Interviewer: What is the target, and where is the site?

Designer: It is an HTH gntR-type domain-containing protein. The site combines helices and loops with a stretch near the target's N terminus, and the binder is a 92-residue minibinder. All structures and effects on binding here are computed, not measured, and reflect how a prediction model judges the interface.

Interviewer: The target sequence is: MNIIISNSSQDPIYVQIRKQLSQLILNGGLKGGDQLPSIRSLAKELQISVITTKRAYEELEKEGYIETVAGKGTYVSRKNNELLKEQRLRLLESKVEELVNESKVLQLSLEDLQQMIACLYKGE

The starting binder, our first reference, is: GRRRRRLLRFLEFLERALEYYMREIEENYDIFDIDDFDDEIEFIANEIFYEAYGRGFGEFLDEEELKEFYRELYQELKEHLEELLKGAEEGQ

A model of the two together, with the target as the first chain:
Amino acid sequence: MNIIISNSSQDPIYVQIRKQLSQLILNGGLKGGDQLPSIRSLAKELQISVITTKRAYEELEKEGYIETVAGKGTYVSRKNNELLKEQRLRLLESKVEELVNESKVLQLSLEDLQQMIACLYKGE
Amino acid sequence: GRRRRRLLRFLEFLERALEYYMREIEENYDIFDIDDFDDEIEFIANEIFYEAYGRGFGEFLDEEELKEFYRELYQELKEHLEELLKGAEEGQ
């Protein structure tokens, strides 16, 4: 499992973990029923506080991405694929609306905005 | 003035961070291993300093003050965990 903690990110570490794990679940990199590392094992792997991994897992569980089974461990939920993806798309649409509004303030044309998006999407 | 208010906010941030971790250890002492707890304290300190920097307290993160705060974390958190584990072994 490839989680990367960035000191240059403005997100708290537990948010970085939550975002990366939820993305893996939504894109199929982690499948329903897959077992996740324990909070202690993940903390050792990432060299972070156990409290931080515990908080990340608690928030993922509240959001429906994972489930904890007493005595057995923590697992990816089987129930949340398409609904959670729709929620993420709605959030993306809201961010696009903010982008469009700001581009109008800056008097960028639609073509300018499209070129910016194309460049960033290709990684350059 | 403005710098004095920001210093006060920084000190309140540190106090709240210590209180937060004391509570988390009290509520979850069974997930910690005392033999690895020195590493946990170092990770906690790094996470607090990471958040302090992100909140704009970088001007207050002088090396000597960081060493003193780390020493405080080490004493408070380690002693707290040791007391909790001792009480749990004794059954009350």

Each candidate is compared with the reference, the best design so far. What do Asp30Gly in helix 1 and Glu40Asn and Glu47His in helix 2 do?

Designer: They give a predicted loss. Neither this candidate nor the start can be placed reliably on the target, so contacts cannot explain it.

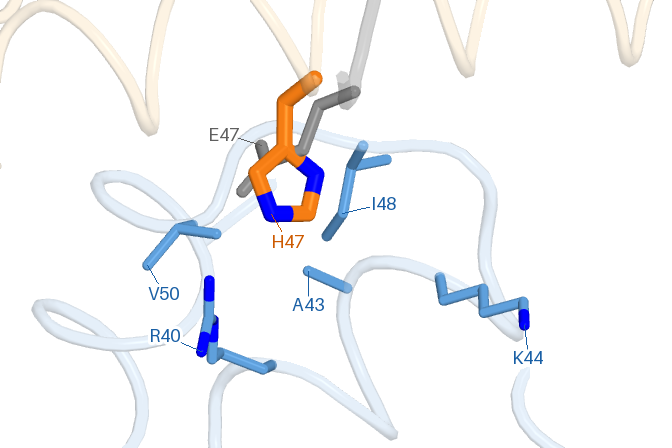
Glu47His near target Arg40, Ile48 and Val50, with the old binder laid onto the new pose, the old side chain gray, the new orange and target residues blue. Here and below, any dashes link polar atoms that lie close in one sampled model; the text follows the consensus of the predictions, so the two can differ.

Interviewer: What about Ile31Val in helix 1, with Phe43Ile and Tyr50Phe in helix 2?

Designer: Predicted binding is about unchanged. These conservative swaps leave the binder's position uncertain, and the start remains the reference.

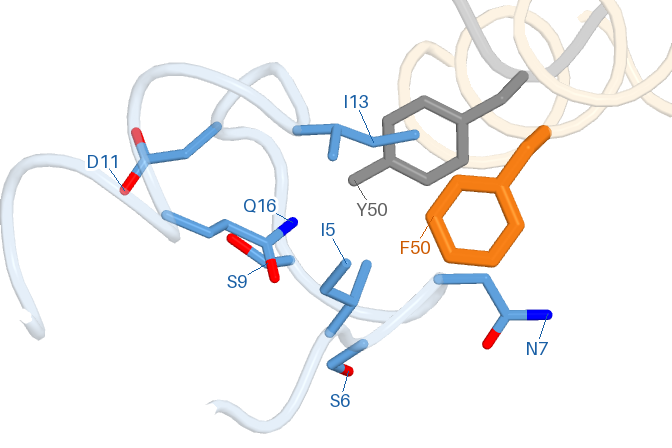
Tyr50Phe beside target Ile5, Ser6, Asn7 and Ile13.

Interviewer: And Asn28His, Phe43Leu and Leu84Val, in helices 1, 2 and 3?

Designer: This candidate is predicted to bind better and becomes the reference. A defined pose appears: binder His28 hydrogen-bonds to and rests against target Lys54, while binder Leu43 lies on target Ile48 and Ser49. Binder Val84 makes no lasting contact. The first two edits seem the likelier contributors, though none is isolated.

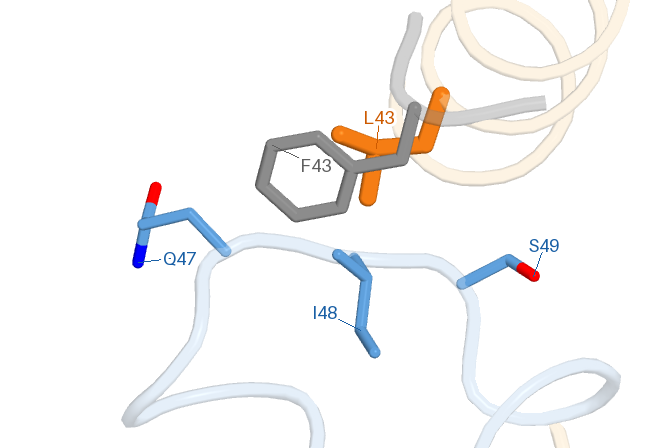
Phe43Leu beside target Gln47, Ile48 and Ser49.

Interviewer: How do Glu24Tyr and Ile31Leu in helix 1 fare with Glu51Leu in helix 2?

Designer: They bring a large predicted gain, and all are carried forward. Binder Tyr24 gives up a salt bridge to target Lys54 but spreads from target Ile51 onto Tyr14 and Arg55. Binder Leu31 keeps target Lys54, trades Val50 for Ile39, and hydrogen-bonds through its backbone to Arg40. Binder position 51 shifts from target Pro12 to Ile13. Replacing charges with hydrophobic surface plausibly suits these nonpolar patches, but the credit cannot be divided, and binder His28 also gains a hydrogen bond to target Glu58.

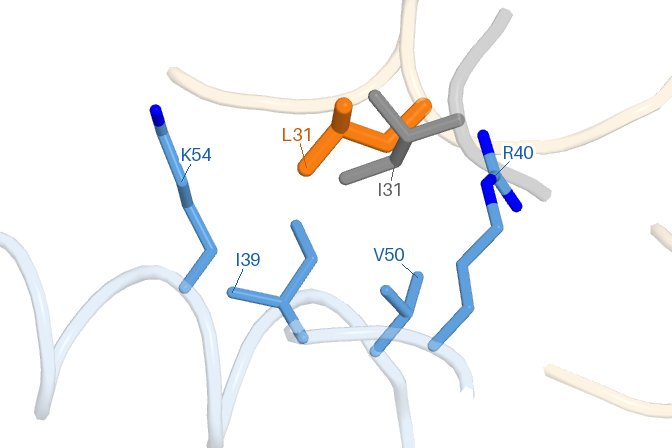
Ile31Leu among target Ile39, Arg40, Val50 and Lys54.

Interviewer: What happens with Tyr24Ile, plus Glu47Val and Gly54Tyr in helix 2?

Designer: The calculation strongly disfavors them, and the pose becomes uncertain. In the reference, binder Glu47 hydrogen-bonds to target Thr52 and the Ser49 backbone, which a valine side chain cannot do. That may matter, but so may the other edits.

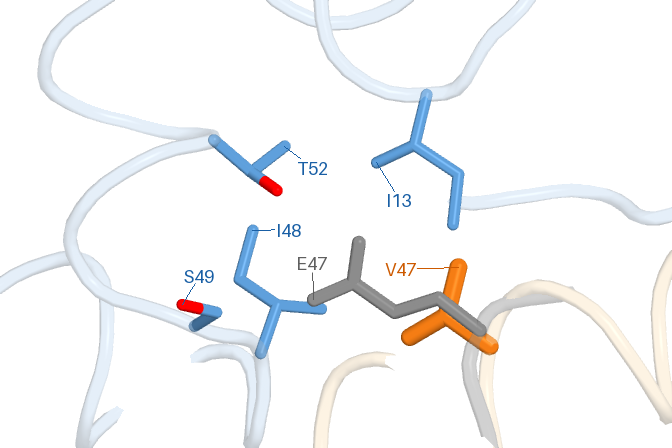
Glu47Val laid onto the earlier design's pose, with target Ile13, Ile48, Ser49 and Thr52.

Interviewer: And Tyr21Trp in helix 1, with Leu31Ala and Leu51Phe?

Designer: That is a large predicted loss, with no dependable placement. Binder Tyr21 only grazes the target in the reference. Alanine probably forfeits leucine's packing on target Ile39 and Lys54, and phenylalanine may fit poorly against target Ile13.

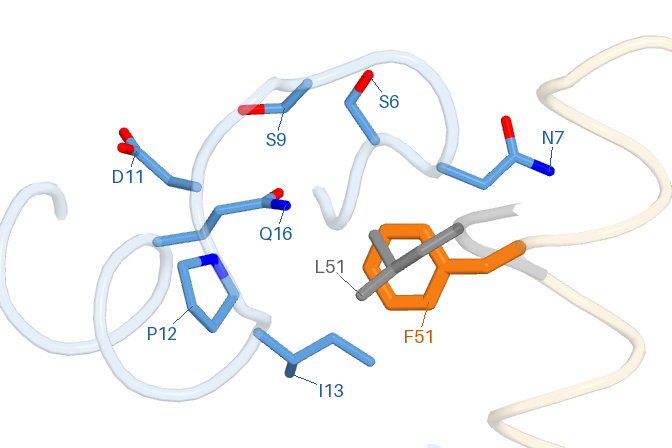
Leu51Phe near target Asp11, Pro12 and Ile13.

Interviewer: What does Gly54Tyr do alone?

Designer: It is predicted to bind much more weakly. Glycine just brushes target Asn7, whereas tyrosine presses against Asn7 and Ser8. Contacts also rearrange in helix 1: some form, but binder Tyr24 leaves target Tyr14, and binder His28 loses target Ile51 and Glu58. Bulk here may shift the whole binder, so added local contact need not help.

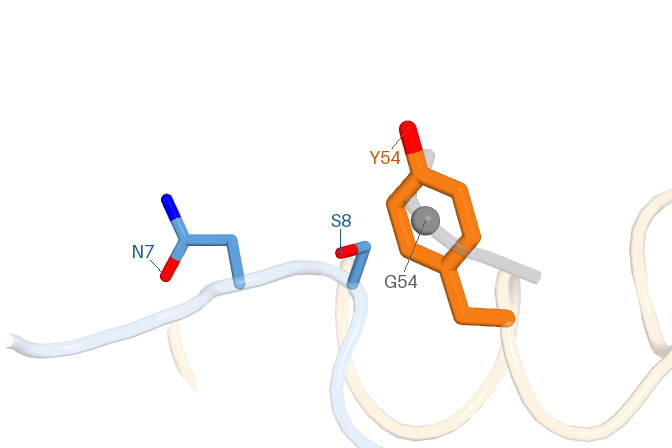
Gly54Tyr beside target Asn7 and Ser8.

Interviewer: How about Tyr24Leu, Tyr50Phe and Leu51Asn?

Designer: They are predicted to be tolerated, without clear gain, so the reference stays. Binder Leu24 retains only target Ile51. Binder Phe50 loses the hydrogen bond to the target Ile5 backbone but reaches Ile13, while binder Asn51 exchanges Ile13 packing for a hydrogen bond to the target Asp11 backbone. These trades may cancel.

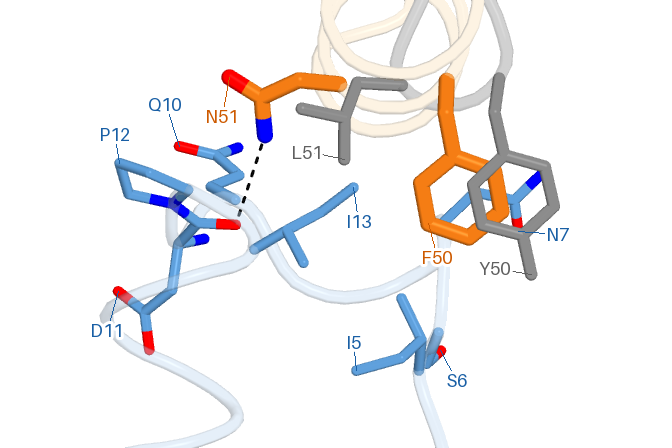
Tyr50Phe and Leu51Asn with target Ile5, Asn7, Asp11 and Ile13.

Interviewer: What of Phe32Tyr in the loop, with Glu47Phe and Tyr53Arg in helix 2?

Designer: The set is predicted to be very damaging, and no clear pose remains. Phenylalanine cannot supply binder Glu47's hydrogen bonds, and tyrosine adds a hydroxyl where binder Phe32 meets target Val50 and Ile51. Either could contribute; binder Tyr53 has little contact to lose.

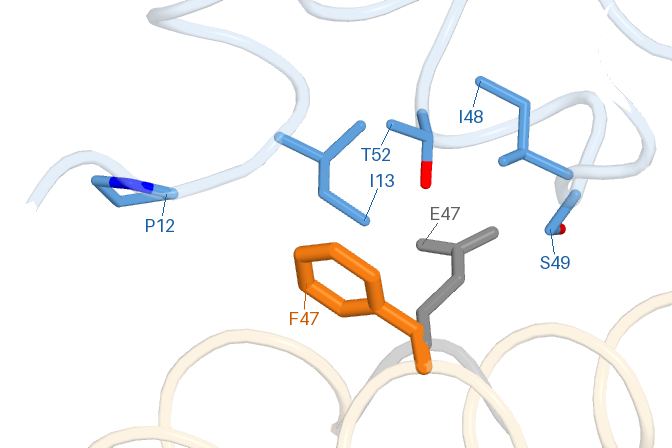
Glu47Phe laid onto the earlier design's pose, with target Ile13, Ser49 and Thr52.

Interviewer: And Phe32Tyr with Glu40Ile and Arg55Ser, both in helix 2?

Designer: Predicted binding is far worse, and the placement is unreliable. In the reference, binder Glu40 hydrogen-bonds to target Ser49 and the Val50 backbone, and binder Arg55 to the target Gln10 backbone. Isoleucine lacks the polar group, and serine probably lacks the reach. Phe32Tyr remains a suspect too.

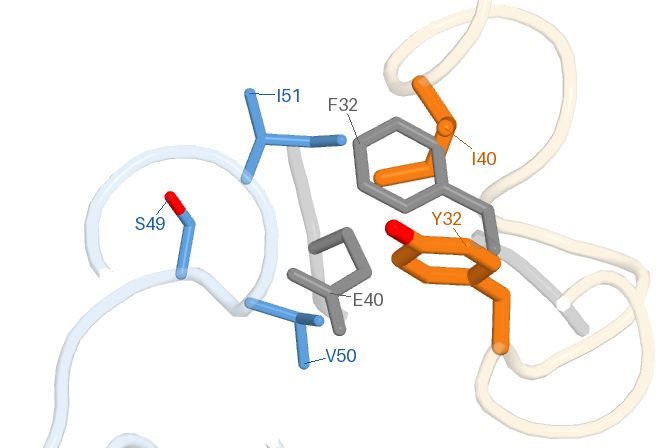
Phe32Tyr and Glu40Ile with target Ser49, Val50 and Ile51.

Interviewer: What does Tyr20Glu do in helix 1?

Designer: It is favored by the calculation and joins the reference. Tyrosine lies against target Pro12 and Tyr14; glutamate instead forms a salt bridge with target Arg55. Other contacts shift, but this lone edit suggests that pairing with that positive charge is worth more than the aromatic packing.

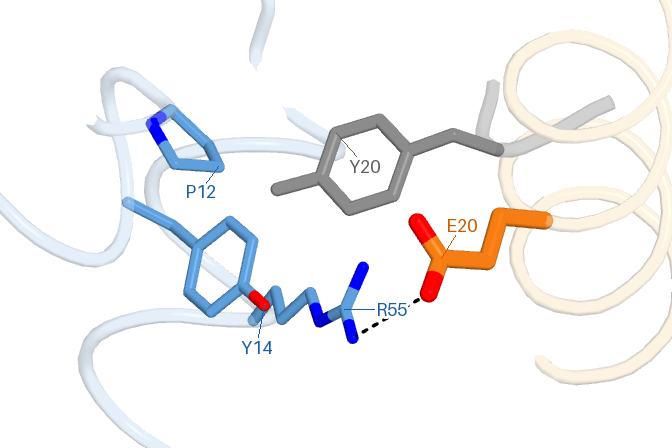
Tyr20Glu with target Pro12, Tyr14 and Arg55.

Interviewer: How do Glu47Asp, Tyr50Phe and Gly54Tyr fare?

Designer: They produce a large predicted loss and an unresolved pose. Aspartate keeps the charge but may be too short to reach target Ser49 and Thr52. However, Gly54Tyr is strongly disfavored alone in the earlier reference and could account for this result.

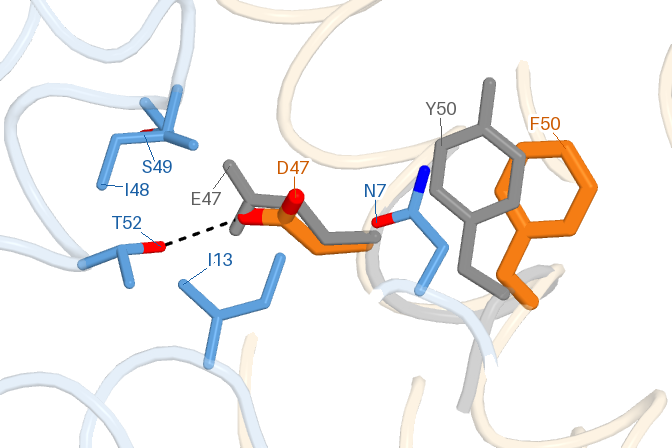
Glu47Asp and Tyr50Phe with target Asn7, Ile13, Ser49 and Thr52.

Interviewer: And Gly54Arg alone?

Designer: The candidate is predicted to bind more weakly. Glycine skims target Ser8, Ser9 and Gln10; arginine leans on Asn7 and Ser9, while binder Tyr50 loses Asn7. As with tyrosine, a large side chain seems to crowd this target loop.

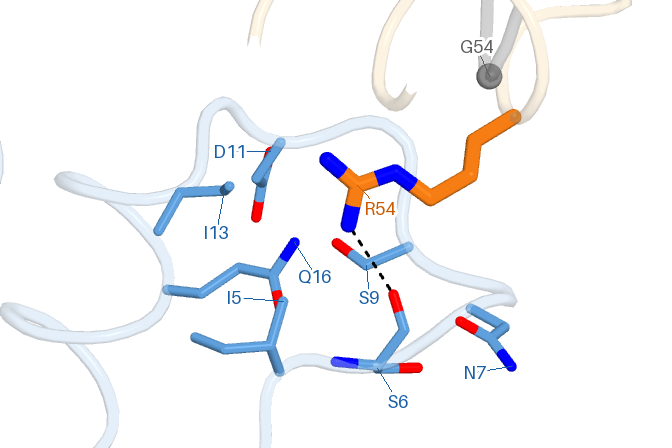
Gly54Arg near target Ser6, Asn7 and Ser9.

Interviewer: What about Tyr24Leu, Tyr50Phe and Tyr53Ala?

Designer: Together they are predicted to be advantageous, and all enter the reference. Binder Leu24 preserves tyrosine's contacts with target Ile51 and Arg55. Binder Phe50 extends from target Asn7 onto Ile5 and Ser6, and its backbone hydrogen-bonds to Asn7. Binder Ala53 only grazes Asn7, where tyrosine has no steady contact. Trimming it may let the loop settle closer, but that edit is not isolated.

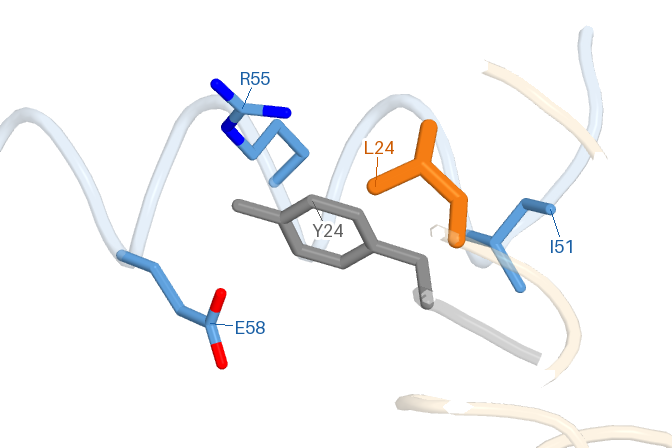
Tyr24Leu with target Ile51, Arg55 and Glu58.

Interviewer: What follows from Ile25Phe and His28Asn in helix 1, with Arg55Ser?

Designer: They are heavily disfavored by the calculation. Binder Asn28 hydrogen-bonds to target Lys54 but lacks histidine's contacts with Ile51 and Glu58. Binder Ser55 loses the hold on target Gln10, while binder position 25 stays marginal. The loss probably comes from weakening both helices' grip at once.

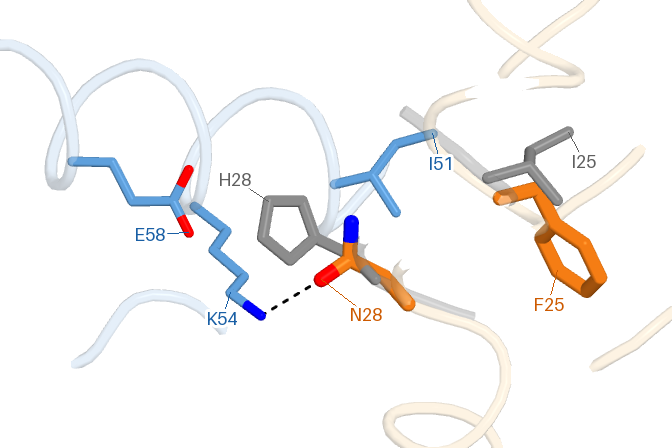
His28Asn and Ile25Phe with target Ile51, Lys54 and Glu58.

Interviewer: And Leu24Asn?

Designer: It gives a predicted loss. Asparagine still touches target Ile51, but replaces packing on target Arg55 with a hydrogen bond. That bond apparently does not repay the lost hydrophobic surface.

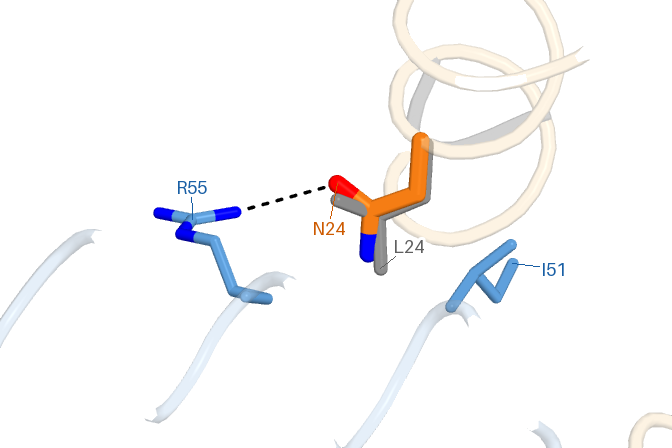
Leu24Asn with target Ile51 and Arg55.

Interviewer: Which design is best overall?

Designer: The current reference, which is predicted to bind much more tightly than the start, with a confidently modelled interface. It carries Tyr20Glu, Glu24Leu, Asn28His, Ile31Leu, Phe43Leu, Tyr50Phe, Glu51Leu, Tyr53Ala and Leu84Val.

Its sequence is: GRRRRRLLRFLEFLERALEEYMRLIEEHYDLFDIDDFDDEIELIANEIFFLAAGRGFGEFLDEEELKEFYRELYQELKEHLEEVLKGAEEGQ

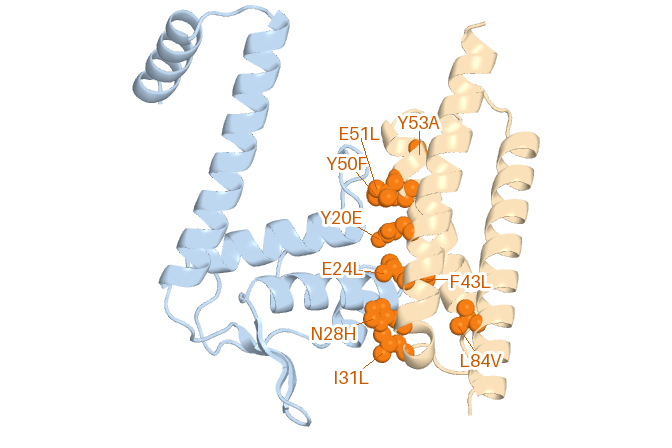
The whole final complex, with the target pale blue, the binder pale orange and side chains that differ from the start as orange spheres.

Interviewer: What does this target want from a binder?

Designer: The predictions favor two helices that combine hydrophobic packing with well-placed polar groups. Binder Leu24, Phe32 and Ile44 surround target Ile51, and binder Leu31 covers target Ile39 and Lys54. Binder Leu43, Phe50 and Leu51 meet target Ile48, Ile5 and Ile13, respectively.

Among polar contacts, they favor binder Glu20 facing target Arg55, and binder His28 reaching target Glu58. They also support keeping binder Glu40 and Glu47 around target Ser49, and binder Arg55 at target Gln10, although apart from Glu20 this evidence comes from combined edits.

They disfavor a small polar residue such as asparagine at binder position 24, and bulky side chains at binder position 54, where glycine appears to leave room for the target's N-terminal loop.